Student: How does a small protein grip a site where greasy side chains lie among charged ones? The target is phosphopantetheine adenylyltransferase from the Bacteroidota/Chlorobiota group, and the binder is an 89-residue minibinder.

Target sequence: MLTFDPFTYGHRDVLERALRVFDRVEVTVGVNIEKDTLFSTEERTDLIQRCTEDLDGVRVVAHEGLIVDRARDTGAAALVRGLRQVSDFDAEFRMAFANRKLAPELETVFFMTSEEYALISSSMVRDAHRWEGDVSKFVPPPVVEALKQKKSHRA

Starting binder: GSVRMYENDNGNPMVEVEYKGRTYHLMFNATRKEAKIVLVLLNEASEEDAKEVGRLAAKLVAERFRINRPTKVWVFTPDGKELEIEVRP

Co-folded model of the target and the binder:
């Protein structure tokens, strides 16, 4: 579960890797009650659906709450997480232990992103968009089009 | 002494807390619907300090998530302890 503001090729890479191991993968969009996201929850969910329509076994769902509760409610066997760099591991590892204490039967599975996408993040994409940069190498075409429809400033 | 929210390099929501001259980092997950906050403390701390750091972090998270009622908070420490606290609006 992530905010996905917006969905990136890095996120898609993790999803594709997960689909090589699992028959079905849910992309869980975290609902942010704070109104500081670039895209609404509906926009984020729709964009991910459009960016993944070529992939079988994908379900995109918005969820407000703890990810362990979502996993329990759906009977999910594992949480899927991406690792971009070694520095990600400590926080991800500790969160996985916390989630196991809250839901003892829940596993966390990590996938290493490809080197090509290791430096892509939603925050970098939002930052590039703020300065009117070209993001087409970082996000799928539906996201590129949606960003063109969002003004970065009122200038 | 400050409490601020940020995103780590892997896109996870984080809180940074300055307390007694030290900096603490916590990853979090929260739900307004059930008034619950889960905090994962990444820095070593005494149980007493972990609870207070957790309380400071949870107050910011509850404010940002607009949790306007008593909120249950779990603080998971680096040594594997689970601490329960409550924060009020």
């Amino acid at each position: 579960m992530l905010t996905f503001d917006p969905f990136t090729y890095g996120h898609r890479d993790v999803l594709e890797r997960a689909l090589r191991v699992f028959d079905r993968v849910e992309v869980t969009v975290g609902v942010n009650i704070e109104k500081d996201t670039l895209f609404s929850t509906e926009e984020r969910t729709d964009l991910i659906q459009r960016c993944t329509e070529d992939l079988d076994g994908v379900r995109v769902v918005a969820h407000e709450g703890l990810i362990v509760d979502r996993a329990r409610d759906t009977g999910a066997a594992a949480l899927v997480r991406g690792l971009r760099q070694v520095s990600d591991f400590d926080a991800e590892f500790r969160m996985a232990f916390a989630n196991r204490k809250l839901a003892p039967e829940l596993e966390t599975v990590f996938f290493m992103t490809s080197e090509e996408y290791a430096l892509i993040s939603s925050s970098m994409v939002r930052d590039a968009h703020r300065w009117e940069g070209d993001v087409s190498k970082f996000v799928p075409p539906p996201v590129v089009e949606a960003l063109k429809q969002k003004k970065s400033h009122r200038a | 002494g400050s409490v601020r929210m940020y995103e780590n390099d892997n896109g996870n929501p984080m809180v940074e807390v300055e307390y007694k001259g030290r900096t603490y980092h916590l990853m979090f997950n929260a739900t307004r619907k059930e008034a619950k906050i889960v905090l994962v403390l990444l820095n070593e701390a005494s149980e007493e300090d972990a609870k207070e750091v957790g309380r400071l972090a949870a107050k910011l998270v509850a404010e940002r998530f607009r949790i306007n009622r008593p909120t249950k908070v779990w603080v998971f420490t680096p040594d594997g302890k689970e601490l329960e606290i409550e924060v009020r609006p």

Tutor: It has to cover nonpolar surface while finding partners for the polar groups it buries. Here the binder's strands face the target's L66 and a helix bearing A91, M95, A98 and L102, with R81, E92 and D69 nearby. All structures and effects on binding are computational predictions, not measurements.

Student: Will the target be bound less tightly after R to K at position 64, in the binder's first helix?

Tutor: No, about equally tightly, by prediction. R64 rests against the target's E34, while K64 keeps the positive charge but finds no lasting partner. That contact seems dispensable, and the starting binder remains the working design.

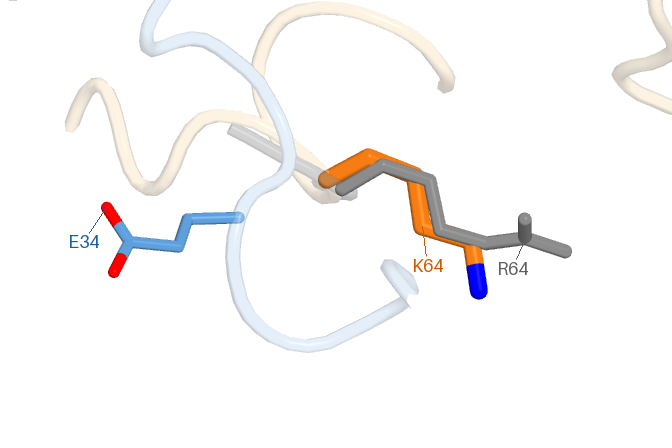
R to K at position 64 beside the target's E34, with the old side chain gray, the new one orange and target residues blue. Dashes in these pictures mark polar contacts in a single prediction; the text follows the consensus of the predictions, so the two can differ.

Student: Any binding penalty from V to F at position 40, in the fourth strand?

Tutor: Yes, a predicted penalty, so V stays. V40 sits against the target's R94 and M95, whereas the ring meets M95 and A98. The binder's R32 gains a backbone hydrogen bond to the target's E64, but its N29 loses one to the target's I67, and its V38 leaves L102. The extra bulk probably disturbs the neighbours' fit.

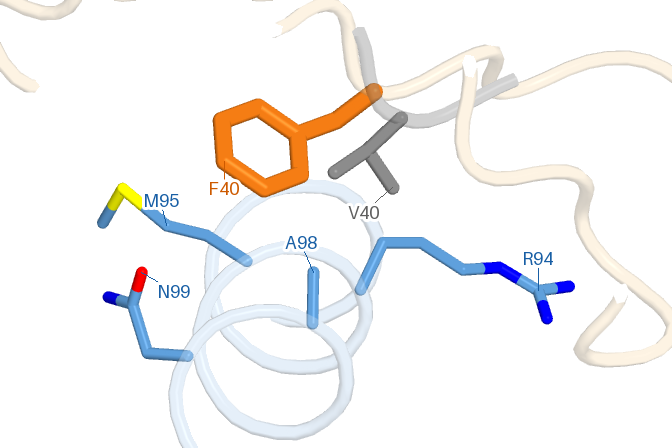
V to F at position 40, with the target's R94, M95, A98 and N99.

Student: True or false: with N to Q at position 29, in the third strand, the binder no longer binds as well as the working design.

Tutor: False; it is predicted to bind better, and this variant becomes the working design. Both amides lie against the target's L66 and hydrogen-bond to the backbone of I67. The longer side chain may reach that backbone more comfortably, but the unchanged contacts don't explain the gain.

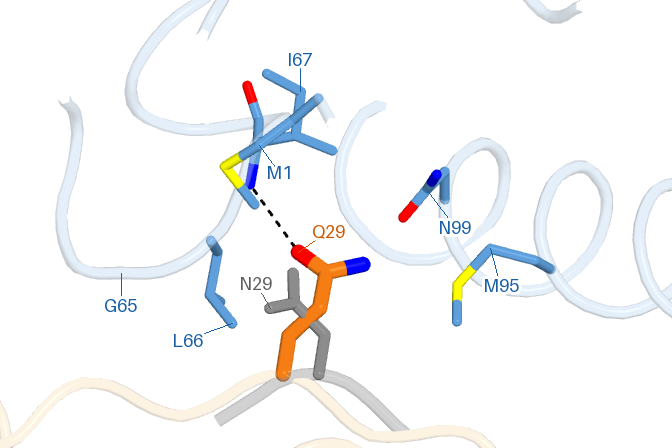
N to Q at position 29, with target residues including L66, I67, M95 and N99.

Student: With D to E at loop position 9, does the binder become less sticky toward the target?

Tutor: No, about equally sticky in the model. In the working design, D9 only grazes the target's R84, S121 and S123. E9 hydrogen-bonds to both serines and makes a backbone hydrogen bond to R84, while the binder's F65 slips off the target's N32. The new bonds may merely replace bonds to water, and D stays.

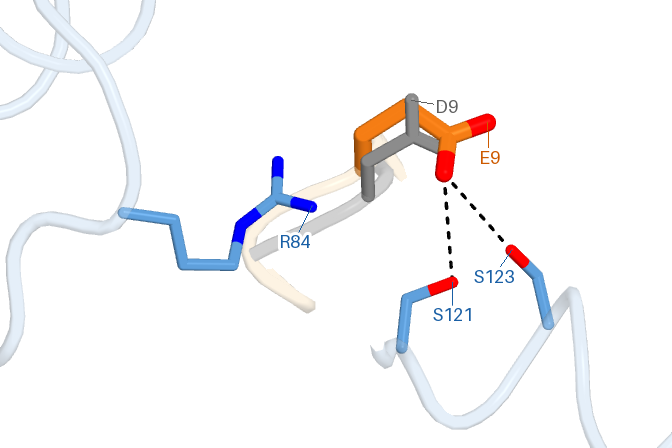
D to E at position 9, with the target's R84, S121 and S123.

Student: Will binding be looser after P to D at loop position 78?

Tutor: No, it is expected to be much the same, so P stays. Either residue makes a backbone hydrogen bond to the target's R94, which suggests that the side chain is secondary. Elsewhere, the binder's Q29 gains a hydrogen bond to the target's N99, and its F65 loses touch with N32.

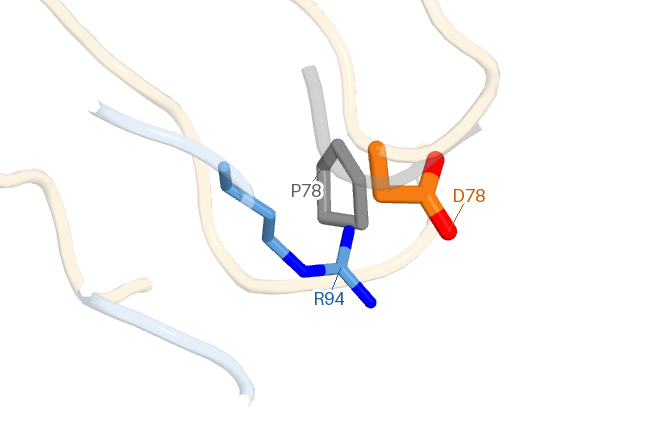
P to D at position 78, with the target's R94.

Student: Any penalty from R to E at position 64, reversing that helix residue's charge?

Tutor: None predicted, and no bonus either. In the current working design, R64 leans on the target's I33 and forms a salt bridge with D36. E64 keeps I33 and pairs with the target's K35 instead, though it sits near the like-charged D36. This mixed patch apparently accommodates either charge, and R stays.

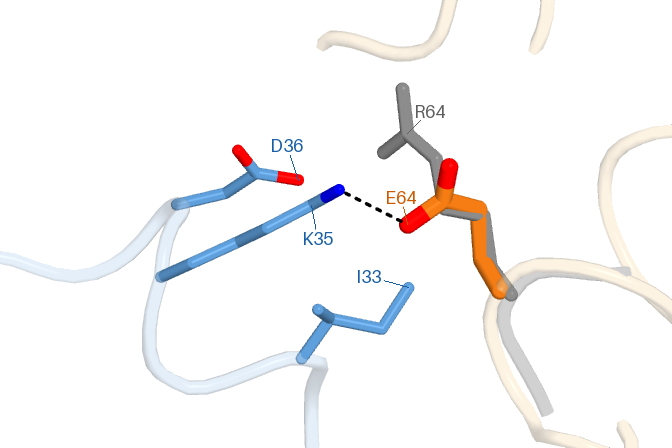
R to E at position 64, with the target's I33, K35 and D36.

Student: True or false: with V to T at position 38, in the fourth strand, the binder no longer binds as well.

Tutor: True, it is predicted to bind less well, and V is kept. V38 nestles against the target's L66 and L102, which T38 hardly reaches. The binder's R64 and F65 also lose their contacts with the target's D36 and N32. T is about the size of V but replaces a methyl with a hydroxyl, probably a poor match for leucines.

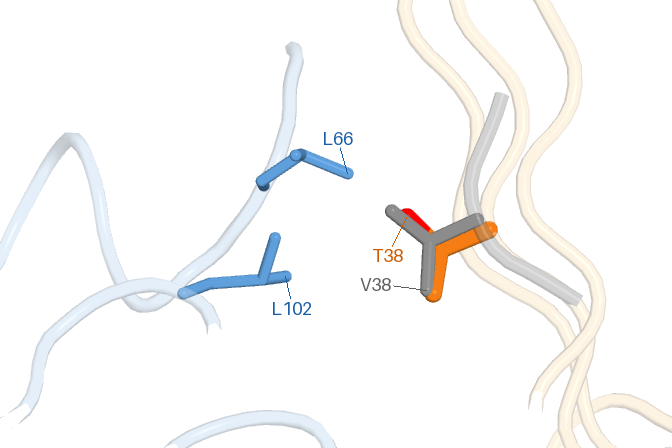
V to T at position 38, with the target's L66 and L102.

Student: Does F to Y at position 65, in the first helix, make the binder less sticky?

Tutor: No, its computed stickiness is about the same. F65 touches the target's N32 and I33, and Y65 keeps only I33. The added hydroxyl finds no target partner, and the N32 contact appears to matter little. F stays.

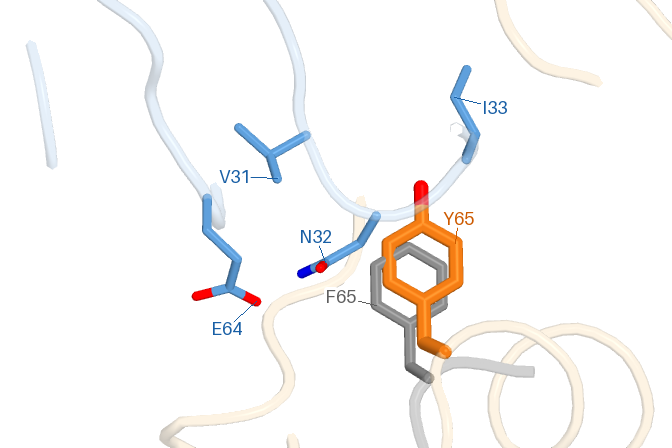
F to Y at position 65, with the target's V31, N32, I33 and E64.

Student: Will the target be held less tightly after M to L at position 5, in the first strand?

Tutor: No, about as tightly, the prediction says. M5 lies against the target's I33, while the shorter, branched L only brushes it. This packing seems to contribute little, and the mutation is not carried forward.

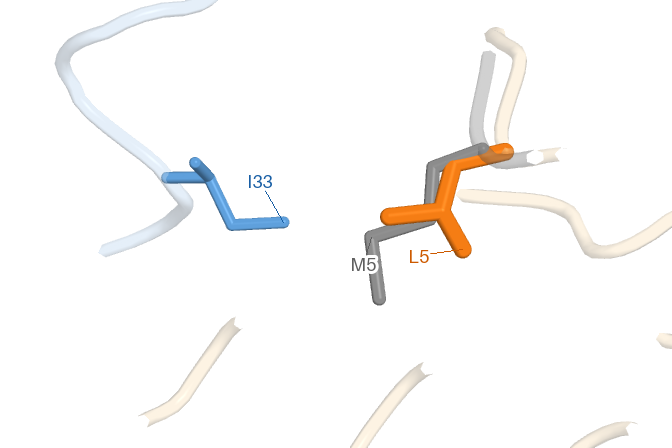
M to L at position 5, with the target's I33.

Student: Any penalty from F to W at position 76, in the fifth strand?

Tutor: Yes, the model predicts one, so F stays. F76 covers the target's A98, K101 and L102. W76 keeps the first two but loses L102, and the binder's G80 loses its backbone hydrogen bond to K101. The binder's Q29 picks up the target's M95 and N99, which is not enough. The larger ring may fit awkwardly against this helix.

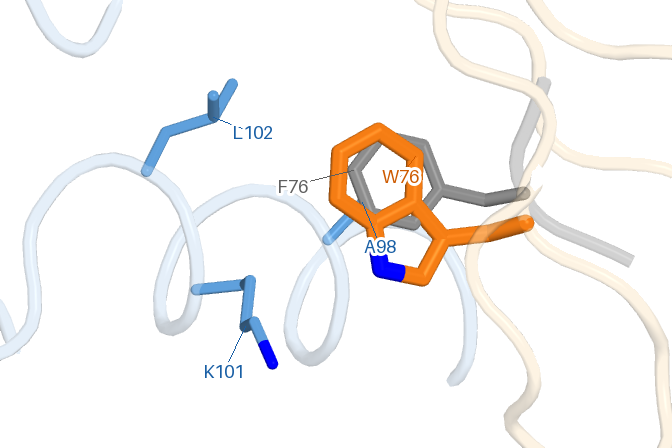
F to W at position 76, with the target's A98, K101 and L102.

Student: True or false: with M to F at position 27, in the third strand, binding falls below that of the working design.

Tutor: False; predicted binding is about as good. Both side chains rest on the target's A91 and M95, so this nonpolar spot seems to accept a flexible chain or a ring. M remains.

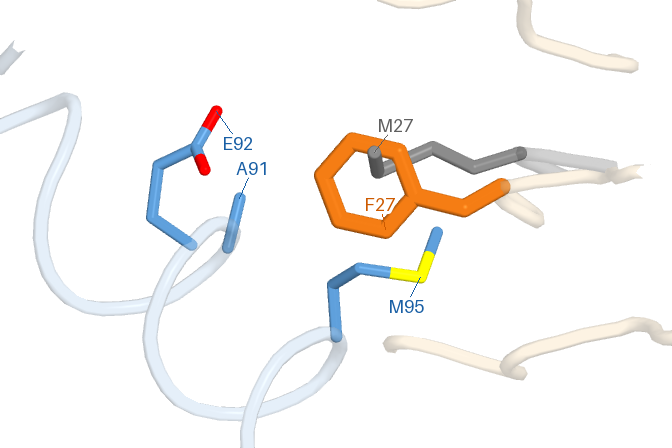
M to F at position 27, with the target's A91, E92 and M95.

Student: With T to S at position 31, also in the third strand, does the binder become less sticky?

Tutor: No, it becomes stickier by prediction, and this is the new working design. T31 only skims the target's G65 and L66, and S31 likewise skims E64 and G65. The gains lie nearby: the binder's R32 makes a backbone hydrogen bond to the target's E64, and its K36 forms a salt bridge with the target's D69. Removing a methyl may let this stretch settle against the target.

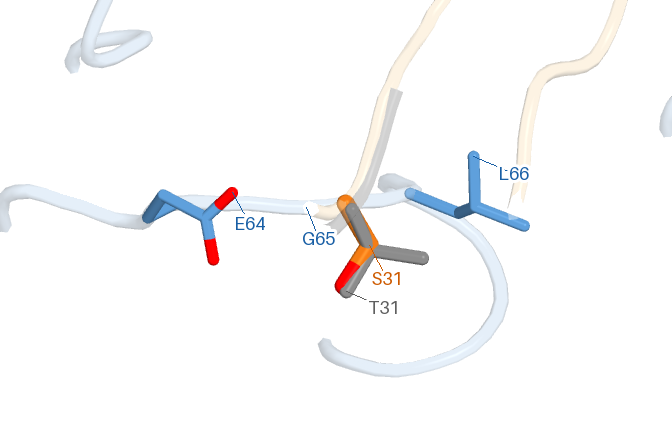
T to S at position 31, with the target's E64, G65 and L66.

Student: Will binding be weaker after F to L at position 76, in the fifth strand?

Tutor: No, it is predicted to be about equal, and F stays. Like W, L keeps the target's A98 and K101 but loses L102 and the hydrogen bond from the binder's G80, so those losses alone cannot explain the penalty with W. Here the binder's W74 comes to rest on A98 and K101, and its Q29 bonds to the target's N99. A smaller residue perhaps leaves room for a neighbour to compensate.

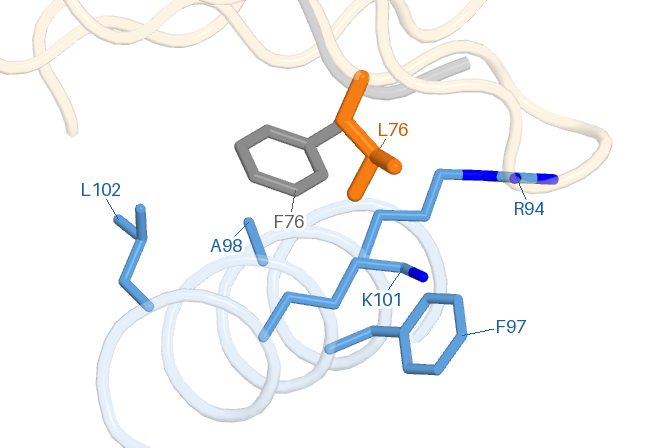
F to L at position 76, with the target's R94, F97, A98, K101 and L102.

Student: Any penalty from S to K at position 31, in the third strand?

Tutor: Yes, a computed penalty, so S is retained. K31 reaches further than S, pressing on the target's G65 and forming a salt bridge with D69. But the binder's K36 loses its own bridge to D69, and its R32 loses the backbone bond to the target's E64. The long lysine seems to displace existing interactions.

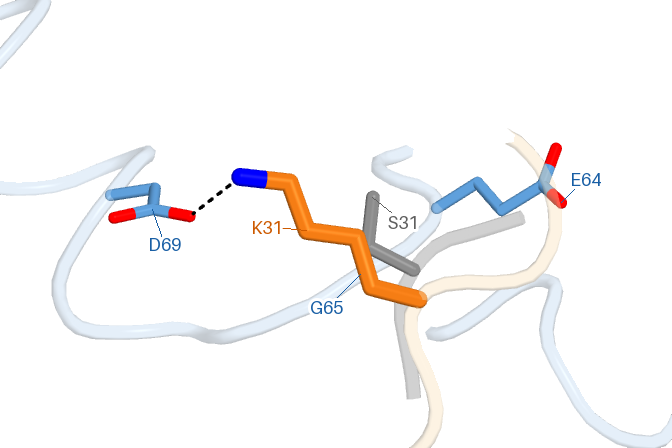
S to K at position 31, with the target's E64, G65 and D69.

Student: True or false: with Q to I at position 29, in the same strand, the binder no longer binds as well.

Tutor: False; it is predicted to bind about as well, though in a shifted pose. Q's contacts with the target's L66 and I67 give way to nonpolar packing against V68, M95, A98, N99 and L102. The binder's E7 trades its salt bridge with the target's R126 for contacts with L2 and T3, and its N10 loses hydrogen bonds to G82 and E92. Better burial may offset the lost polar bonds. Q stays.

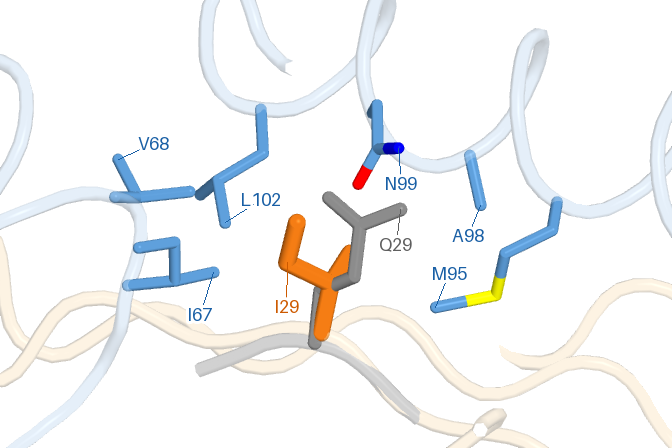
Q to I at position 29, with the old binder laid onto the new pose and the target's I67, V68, M95, A98, N99 and L102.

Student: Which design comes out best overall?

Tutor: The one combining N to Q at position 29 with T to S at position 31. Its predicted binding is far better than the starting binder's, and its modelled interface is confident.

Final binder: GSVRMYENDNGNPMVEVEYKGRTYHLMFQASRKEAKIVLVLLNEASEEDAKEVGRLAAKLVAERFRINRPTKVWVFTPDGKELEIEVRP

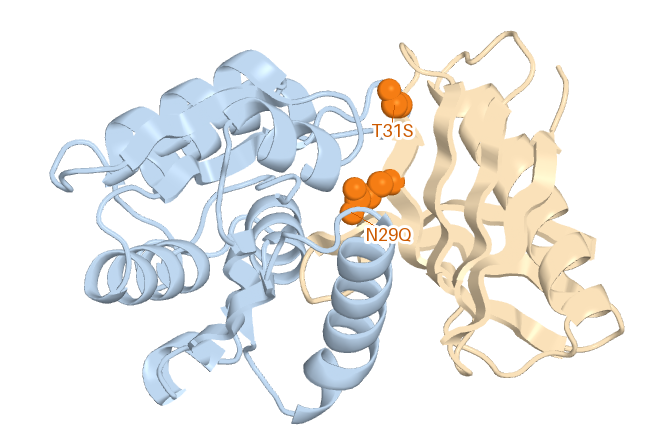
The final complex, with the target pale blue, the binder pale orange and the side chains that differ from the start as orange spheres.

Student: So what does this target want from a binder?

Tutor: The predictions favor a nonpolar centre of well-fitted side chains: binder V38 against the target's L66 and L102, V40 against R94 and M95, M or F at position 27 over A91 and M95, and F or L at position 76 by A98 and K101.

Around that centre, they favor Q at position 29, bonding to the target's I67 backbone, and a small S at position 31, which goes with binder R32 and K36 engaging the target's E64 and D69. The binder's N10 and N12 bond to the target's E92 and its surroundings, though neither is varied here. Positions 5, 9, 64, 65 and 78 tolerate the mutations tried without benefiting.

The changes they disfavor are a bulky ring at position 40, a larger ring at 76, a hydroxyl at 38, and a lysine at 31 that competes for a partner already taken.